Researcher: The target is the probable cyclic pyranopterin monophosphate synthase MoaC from Pyrobaculum aerophilum: MIVDISKKPDVFRYARASANADVKKCNTAVAAKAATVASRYLPFLHPLPLSATAWCKDGKFYVEGIAHWQTGVEMDVLFGVLVGLLGSGAVKIENLRVEIKQKQTTPPIIENVNTSEAPITREGDLVASAYGRMKVVNLDIVKNPVEKGHPIYAAQTAAALNAKRLCELLGGPCPSVQHFKIEIITSDSVEVRTFIKARDITPAPEALFSAGVALLTIWDMIKKYEKDENGQYPYTYISELHLD

The starting binder is this nanobody: EVQLVESGGGLVQPGGSLTLSCAASGFTFSEYDLAWYRQAPGKKRELVAAIYSGGSTLYMDSVKGRFTISRDNAKNSVYLQMNSLRAEDTAVYYCARDSGYDEYFDYWGQGTLVTVSS

Here is the predicted structure of the unmutated complex.
Amino acid sequence: MIVDISKKPDVFRYARASANADVKKCNTAVAAKAATVASRYLPFLHPLPLSATAWCKDGKFYVEGIAHWQTGVEMDVLFGVLVGLLGSGAVKIENLRVEIKQKQTTPPIIENVNTSEAPITREGDLVASAYGRMKVVNLDIVKNPVEKGHPIYAAQTAAALNAKRLCELLGGPCPSVQHFKIEIITSDSVEVRTFIKARDITPAPEALFSAGVALLTIWDMIKKYEKDENGQYPYTYISELHLD
Amino acid sequence: EVQLVESGGGLVQPGGSLTLSCAASGFTFSEYDLAWYRQAPGKKRELVAAIYSGGSTLYMDSVKGRFTISRDNAKNSVYLQMNSLRAEDTAVYYCARDSGYDEYFDYWGQGTLVTVSS
Repeated sequence: MIVDISKKPDVFRYARASANADVKKCNTAVAAKAATVASRYLPFLHPLPLSATAWCKDGKFYVEGIAHWQTGVEMDVLFGVLVGLLGSGAVKIENLRVEIKQKQTTPPIIENVNTSEAPITREGDLVASAYGRMKVVNLDIVKNPVEKGHPIYAAQTAAALNAKRLCELLGGPCPSVQHFKIEIITSDSVEVRTFIKARDITPAPEALFSAGVALLTIWDMIKKYEKDENGQYPYTYISELHLD
Repeated sequence: EVQLVESGGGLVQPGGSLTLSCAASGFTFSEYDLAWYRQAPGKKRELVAAIYSGGSTLYMDSVKGRFTISRDNAKNSVYLQMNSLRAEDTAVYYCARDSGYDEYFDYWGQGTLVTVSS
């Protein structure tokens, strides 16, 4: 279910997300663009007119966004960081998290847009596997239906659909997917493993993307219970996301 | 001003029962989701149960079948019936109100202590 927001007022919504990754050149243009279209990829997000900017500094990649709208923007900027890092060639991503989210009556300032674009290149095996881990406070919720639906089943479906869609965001050649498999388990955290076989080019970015989308879908479906009394996420984040 | 006031905590033996109550004021109670959270010493605050404005409920696995959340919109109150209590249920229990629109619990009571000990 997409939550009914028909009675919510428009306010200025701000969020900043970040992750650690070792990349040579940051694709900030892809990140900013991806954030503006995140609702097309994460199935329970409301569409909104997002303005986004991205940058990197000291081994961290950042996306921030603002909208004058009925919903928060934290999932959109998380998605922007994920896609921006994949568009930057990242094979290992750590600590993908919301640094802050805010509501304001006046526009927040989004400063400094430092954009760069580079086409990604794809070399590697035609079979790829990825692993991701997300820390959550309420692990039991992930295993049970919530008002929005079943988090694990929704994440499996979202990942499968998105395994074929990363190239819409990055451009360039698309792998012809021949097989996709996903396993989601709950231990002391939410763990995901994706496996992709492709015909022509490596699906390694798609293995990472589909794993990240699975975790972000779960996060979006349970976020009501993960936020503290100030609407922040002190304990919820994707701790690692990497190729096997 | 929004207020949530918990009551009904106390000392109980294992296998016993308690009913927690939360009296709400300062908002249109029937339009909001309510939840019970708990915090044991040295642990993070965790969800116990939630009840939506439409009346549907959500329970954590650790309490499912033993605890029942309910609401009375005429009395602006939410309840937690706790049966078959165990030592691990010992915690401060908090009533919380969902903001309805922002998908988080924005107002919290001060808590009521439940101790399960022989």

How does it sit?

Modeller: Every structure and binding effect here is computed rather than measured. Numbering is sequential along each chain, without an antibody scheme.

The binder's L47, Y52, L58 and F105 gather around target Y225, while its D33 and D98 form salt bridges with target K224. In CDR3, D102 and E103 pair with more positive charges, Y101 lies against target K7 and K8, and Y104 rests on the target loop around E229. Framework residues M60 and D61 meet target I141 and D140, respectively.

Researcher: Does the F105S design outperform the starting sequence?

Modeller: No, it is predicted to underperform by a wide margin. Binder F105 lies against target K224 and Y225, and with serine there is no reliable pose. The large hydrophobic ring probably anchors this patch in a way a small polar group cannot. The start remains the parent sequence.

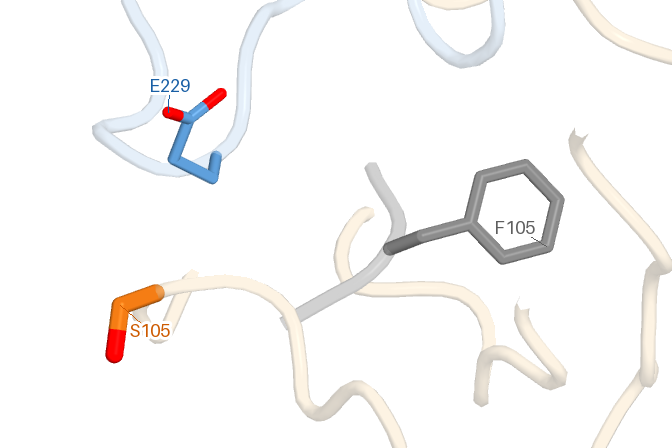
F105S near target E229, with the old binder laid onto the new pose, the old side chain gray, the new one orange and the target blue. Each close-up shows one of several predicted models, with close polar atoms joined by dashes; some don't hold up in repeat predictions, and the text doesn't count them.

Researcher: What would you expect from G100Y?

Modeller: Expect roughly unchanged binding, so glycine stays. This CDR3 glycine has no lasting contact, whereas tyrosine lies against target K7, K8 and P9 and hydrogen-bonds to the lysines' backbone. However, binder Y101 and D102 lose packing against target K8 and K103, respectively, which may cancel the benefit.

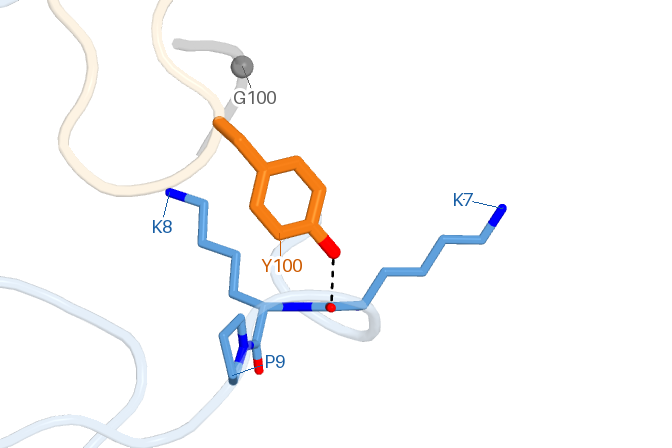
G100Y with target K7, K8 and P9.

Researcher: Is D102E a gain or a loss?

Modeller: Seemingly neither; the prediction is a wash, and aspartate stays. The longer CDR3 side chain keeps the salt bridges to target R13 and K103 but loses the one to K8. Either acid appears to suit this basic patch.

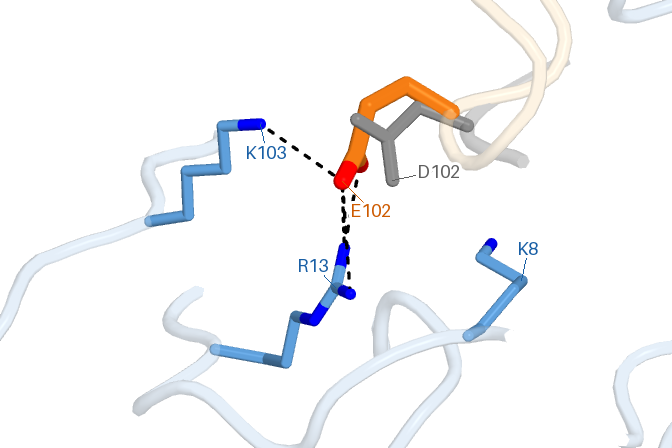
D102E with target K8, R13 and K103.

Researcher: Tell me whether G100P binds better or worse than the parent sequence.

Modeller: Better, as modelled, and it is carried forward. Unlike glycine, P100 makes a backbone hydrogen bond to target K8. Binder Y101 trades its contacts with target K8 for packing against K103 and a backbone bond to R13, although binder D102 loses its salt bridge to that arginine. Proline restricts the backbone, so it may hold CDR3 in a useful shape.

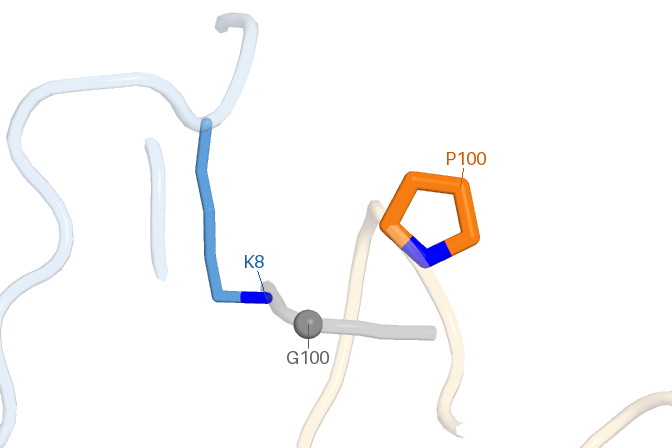
G100P with target K8, the old binder laid onto the new pose.

Researcher: Give me a call on S56N: keep, cut, or indifferent?

Modeller: Indifferent; predicted binding is flat, and serine stays. Neither short polar side chain settles against the target from this CDR2 position.

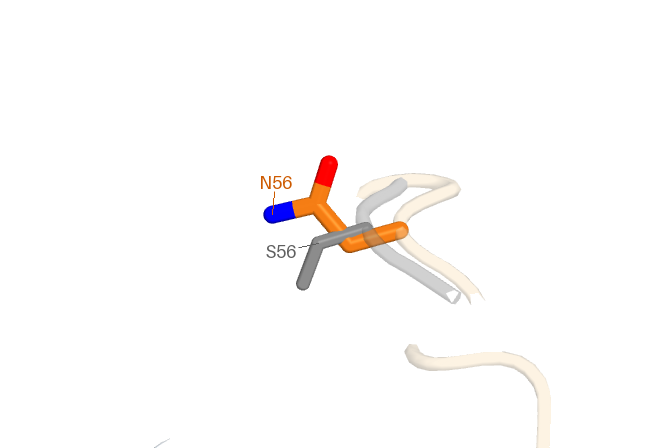
S56N, with no target residue close enough to draw.

Researcher: How does S99L together with P100G fare?

Modeller: It fares worse in the prediction and is dropped. In the parent sequence, S99 and P100 both make backbone hydrogen bonds to target K8. Those vanish, leucine only grazes target K103, and binder Y101 loses its bond to target R13. Removing proline plausibly loosens CDR3, but leucine's share cannot be separated out.

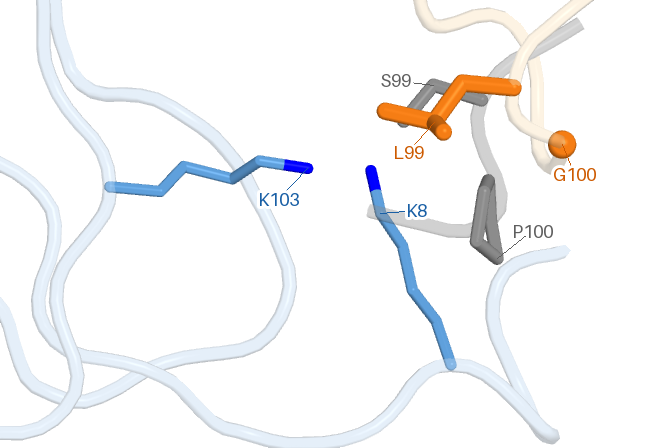
S99L and P100G with target K8 and K103.

Researcher: Does S56R outperform the parent sequence?

Modeller: No, they are predicted to perform alike, so serine remains. Arginine brushes target V146 and E147, which serine does not engage, but forms no salt bridge with the glutamate. A nearby opposite charge is apparently not enough.

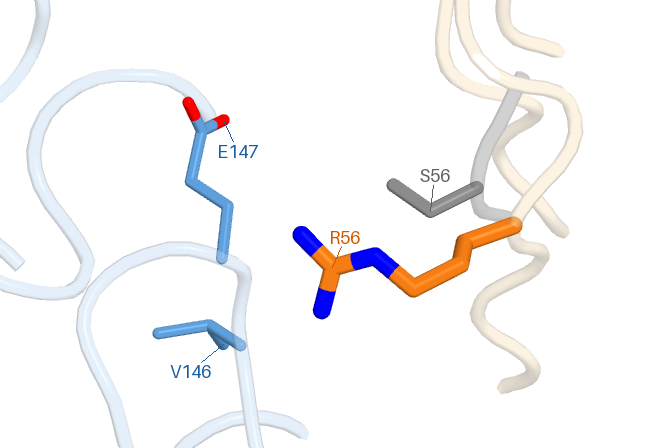
S56R with target V146 and E147.

Researcher: What would you expect from S56Y?

Modeller: Expect stronger binding, probably, and this becomes the parent sequence. Where serine has no partner, tyrosine rests against target V146 and E147 and hydrogen-bonds to the backbone of P145. Binder A50 and Y52 also gain packing against target Y225. A broad ring seems to cover this target loop and help seat CDR2.

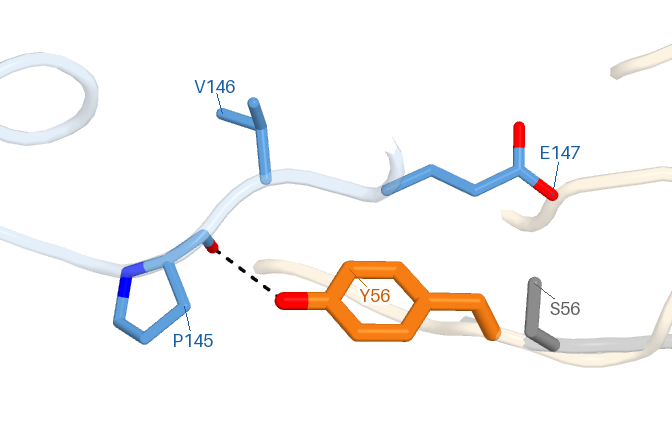
S56Y with target P145, V146 and E147.

Researcher: Is A50G with Y56S a gain or a loss?

Modeller: Seemingly a slight loss in predicted binding, so neither is kept. Glycine gives up alanine's contact with target Y225, and serine gives up tyrosine's hold on target P145 to E147. New contacts elsewhere, including a hydrogen bond from binder Y52 to the backbone of target E147, may soften the cost.

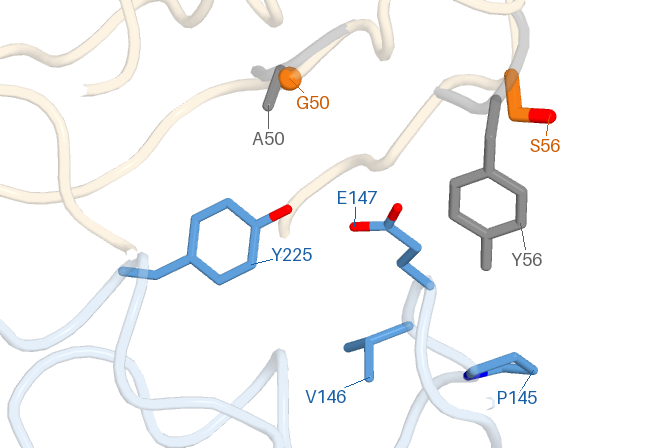
A50G and Y56S with target P145, V146, E147 and Y225.

Researcher: Does Y56H leave binding better or worse?

Modeller: Worse, by the prediction, so tyrosine stays. Histidine keeps none of the contacts with target P145, V146 and E147, and binder A50 comes away from target Y225. Its smaller, more polar ring probably cannot cover the same surface.

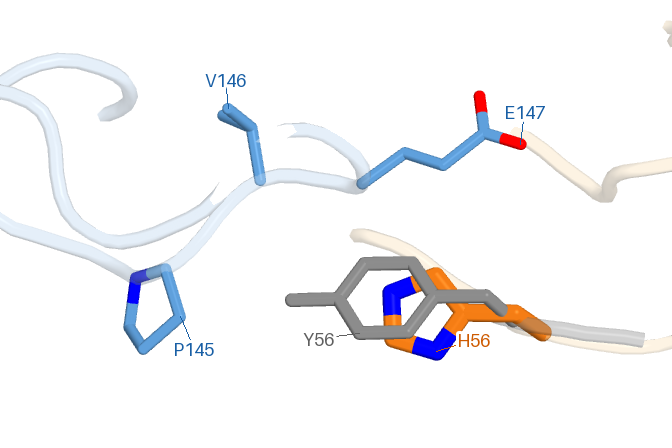
Y56H with target P145, V146 and E147.

Researcher: Give me a call on A50G, M60A and Y107S together.

Modeller: Indifferent; computed binding is flat, and the parent sequence stands. Binder position 50 loses target Y225. Framework M60 lies against target N138, D140 and I141, whereas alanine only skims D140. Position 107 in CDR3 has no stable contact either way. The contacts do not explain why these losses are tolerated, and the mutations could be offsetting one another.

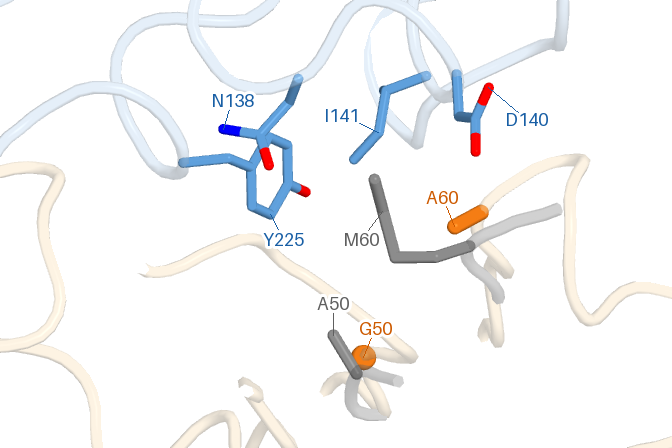
A50G and M60A with target N138, D140, I141 and Y225.

Researcher: How does A50S with Y107S fare against the parent sequence?

Modeller: It fares better in the prediction, and both mutations are carried forward. Binder S50 keeps alanine's packing against target Y225 and adds a hydrogen bond to it, while position 107 still has no steady partner. The new bond is a plausible contributor, but this design alone cannot divide the credit.

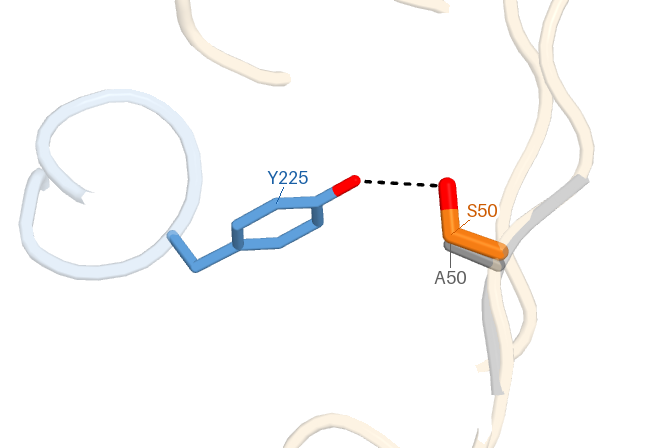
A50S with target Y225.

Researcher: Does S50A alone outperform that design?

Modeller: No, it is predicted to underperform slightly, so serine stays. Alanine still touches target Y225 but lacks the hydroxyl for the hydrogen bond. With the other contacts unchanged, that suggests a small benefit from the bond.

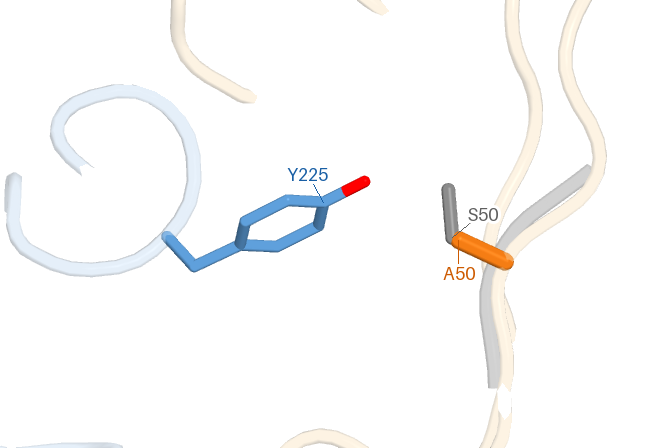
S50A with target Y225.

Researcher: What would you expect from Y32H, S50A and Y56W together?

Modeller: Expect slightly stronger binding, probably; all three enter the parent sequence. Tryptophan loses tyrosine's hydrogen bond to target P145 but spreads across P145, V146 and E147. Alanine again loses the bond to target Y225, and position 32 in CDR1 has no lasting contact before or after. The larger ring may make up for the lost bonds, though its effect is not isolated from Y32H.

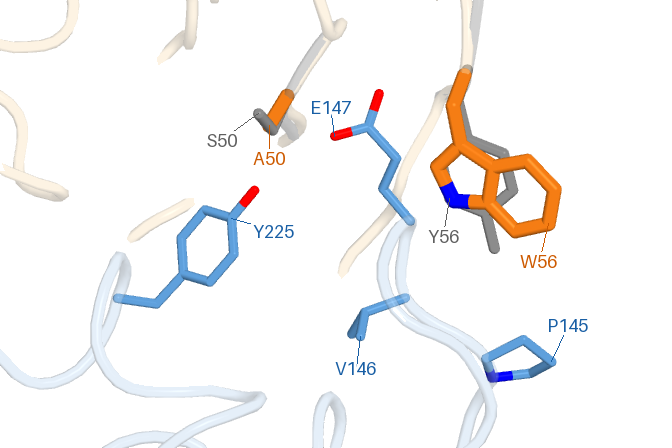
S50A and Y56W with target P145, V146, E147 and Y225.

Researcher: Is S99T a gain or a loss?

Modeller: Seemingly a loss, as computed, and it is dropped. In this parent sequence S99 has no stable target contact, and neither does threonine. Binder K44 even gains a hydrogen bond to target Y235, so the contacts do not explain the result. Threonine's branching might disturb the shape of CDR3.

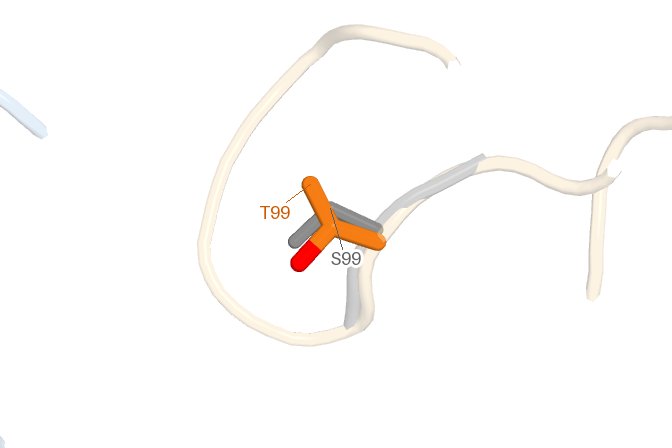
S99T, with no target residue near enough to show.

Researcher: Tell me whether Y104W leaves binding better or worse.

Modeller: Worse, as predicted, so tyrosine stays. Binder Y104 rests on target K227, E229, N230 and G231, and tryptophan adds D228. Meanwhile, binder A50 loses target Y225, and binder D102 swaps its salt bridge with target K227 for ones with R13 and K103. The extra bulk may shift the wider interface unfavorably despite the added contacts.

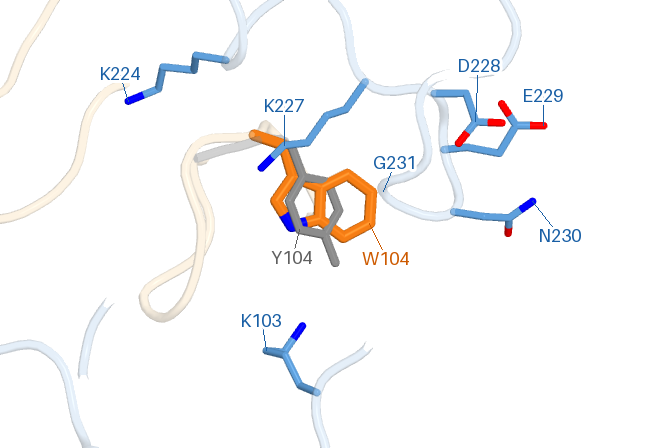
Y104W with target K103, K224 and the loop from K227 to G231.

Researcher: Which design is best overall?

Modeller: The one carrying Y32H, S56W, G100P and Y107S relative to the start: EVQLVESGGGLVQPGGSLTLSCAASGFTFSEHDLAWYRQAPGKKRELVAAIYSGGWTLYMDSVKGRFTISRDNAKNSVYLQMNSLRAEDTAVYYCARDSPYDEYFDSWGQGTLVTVSS

It is predicted to bind far better than the starting design, with moderate confidence in the modelled interface.

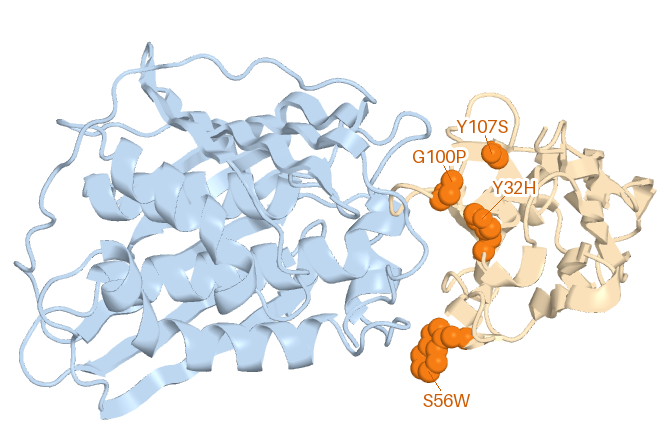
The whole final complex, with the target pale blue, the binder pale orange and side chains that differ from the start as orange spheres.

Researcher: What does this target want from a binder?

Modeller: The predictions favor hydrophobic and aromatic side chains around target Y225, supplied by binder L47, Y52, L58 and F105. Alanine fits at binder position 50, with serine slightly preferred. Binder acids D33, D98, D102 and E103 meet the target's lysines, and glutamate serves about as well at 102.

They also favor a large aromatic, tyrosine or tryptophan, at binder position 56 against target P145 to E147. In CDR3 they favor serine at 99, proline at 100 and tyrosine at 104. Binder H32 and S107 have no clear interface role.

They argue against serine at binder position 105, histidine or short polar residues at 56, threonine at 99 and tryptophan at 104. Added contacts seem most useful when the neighboring ones survive.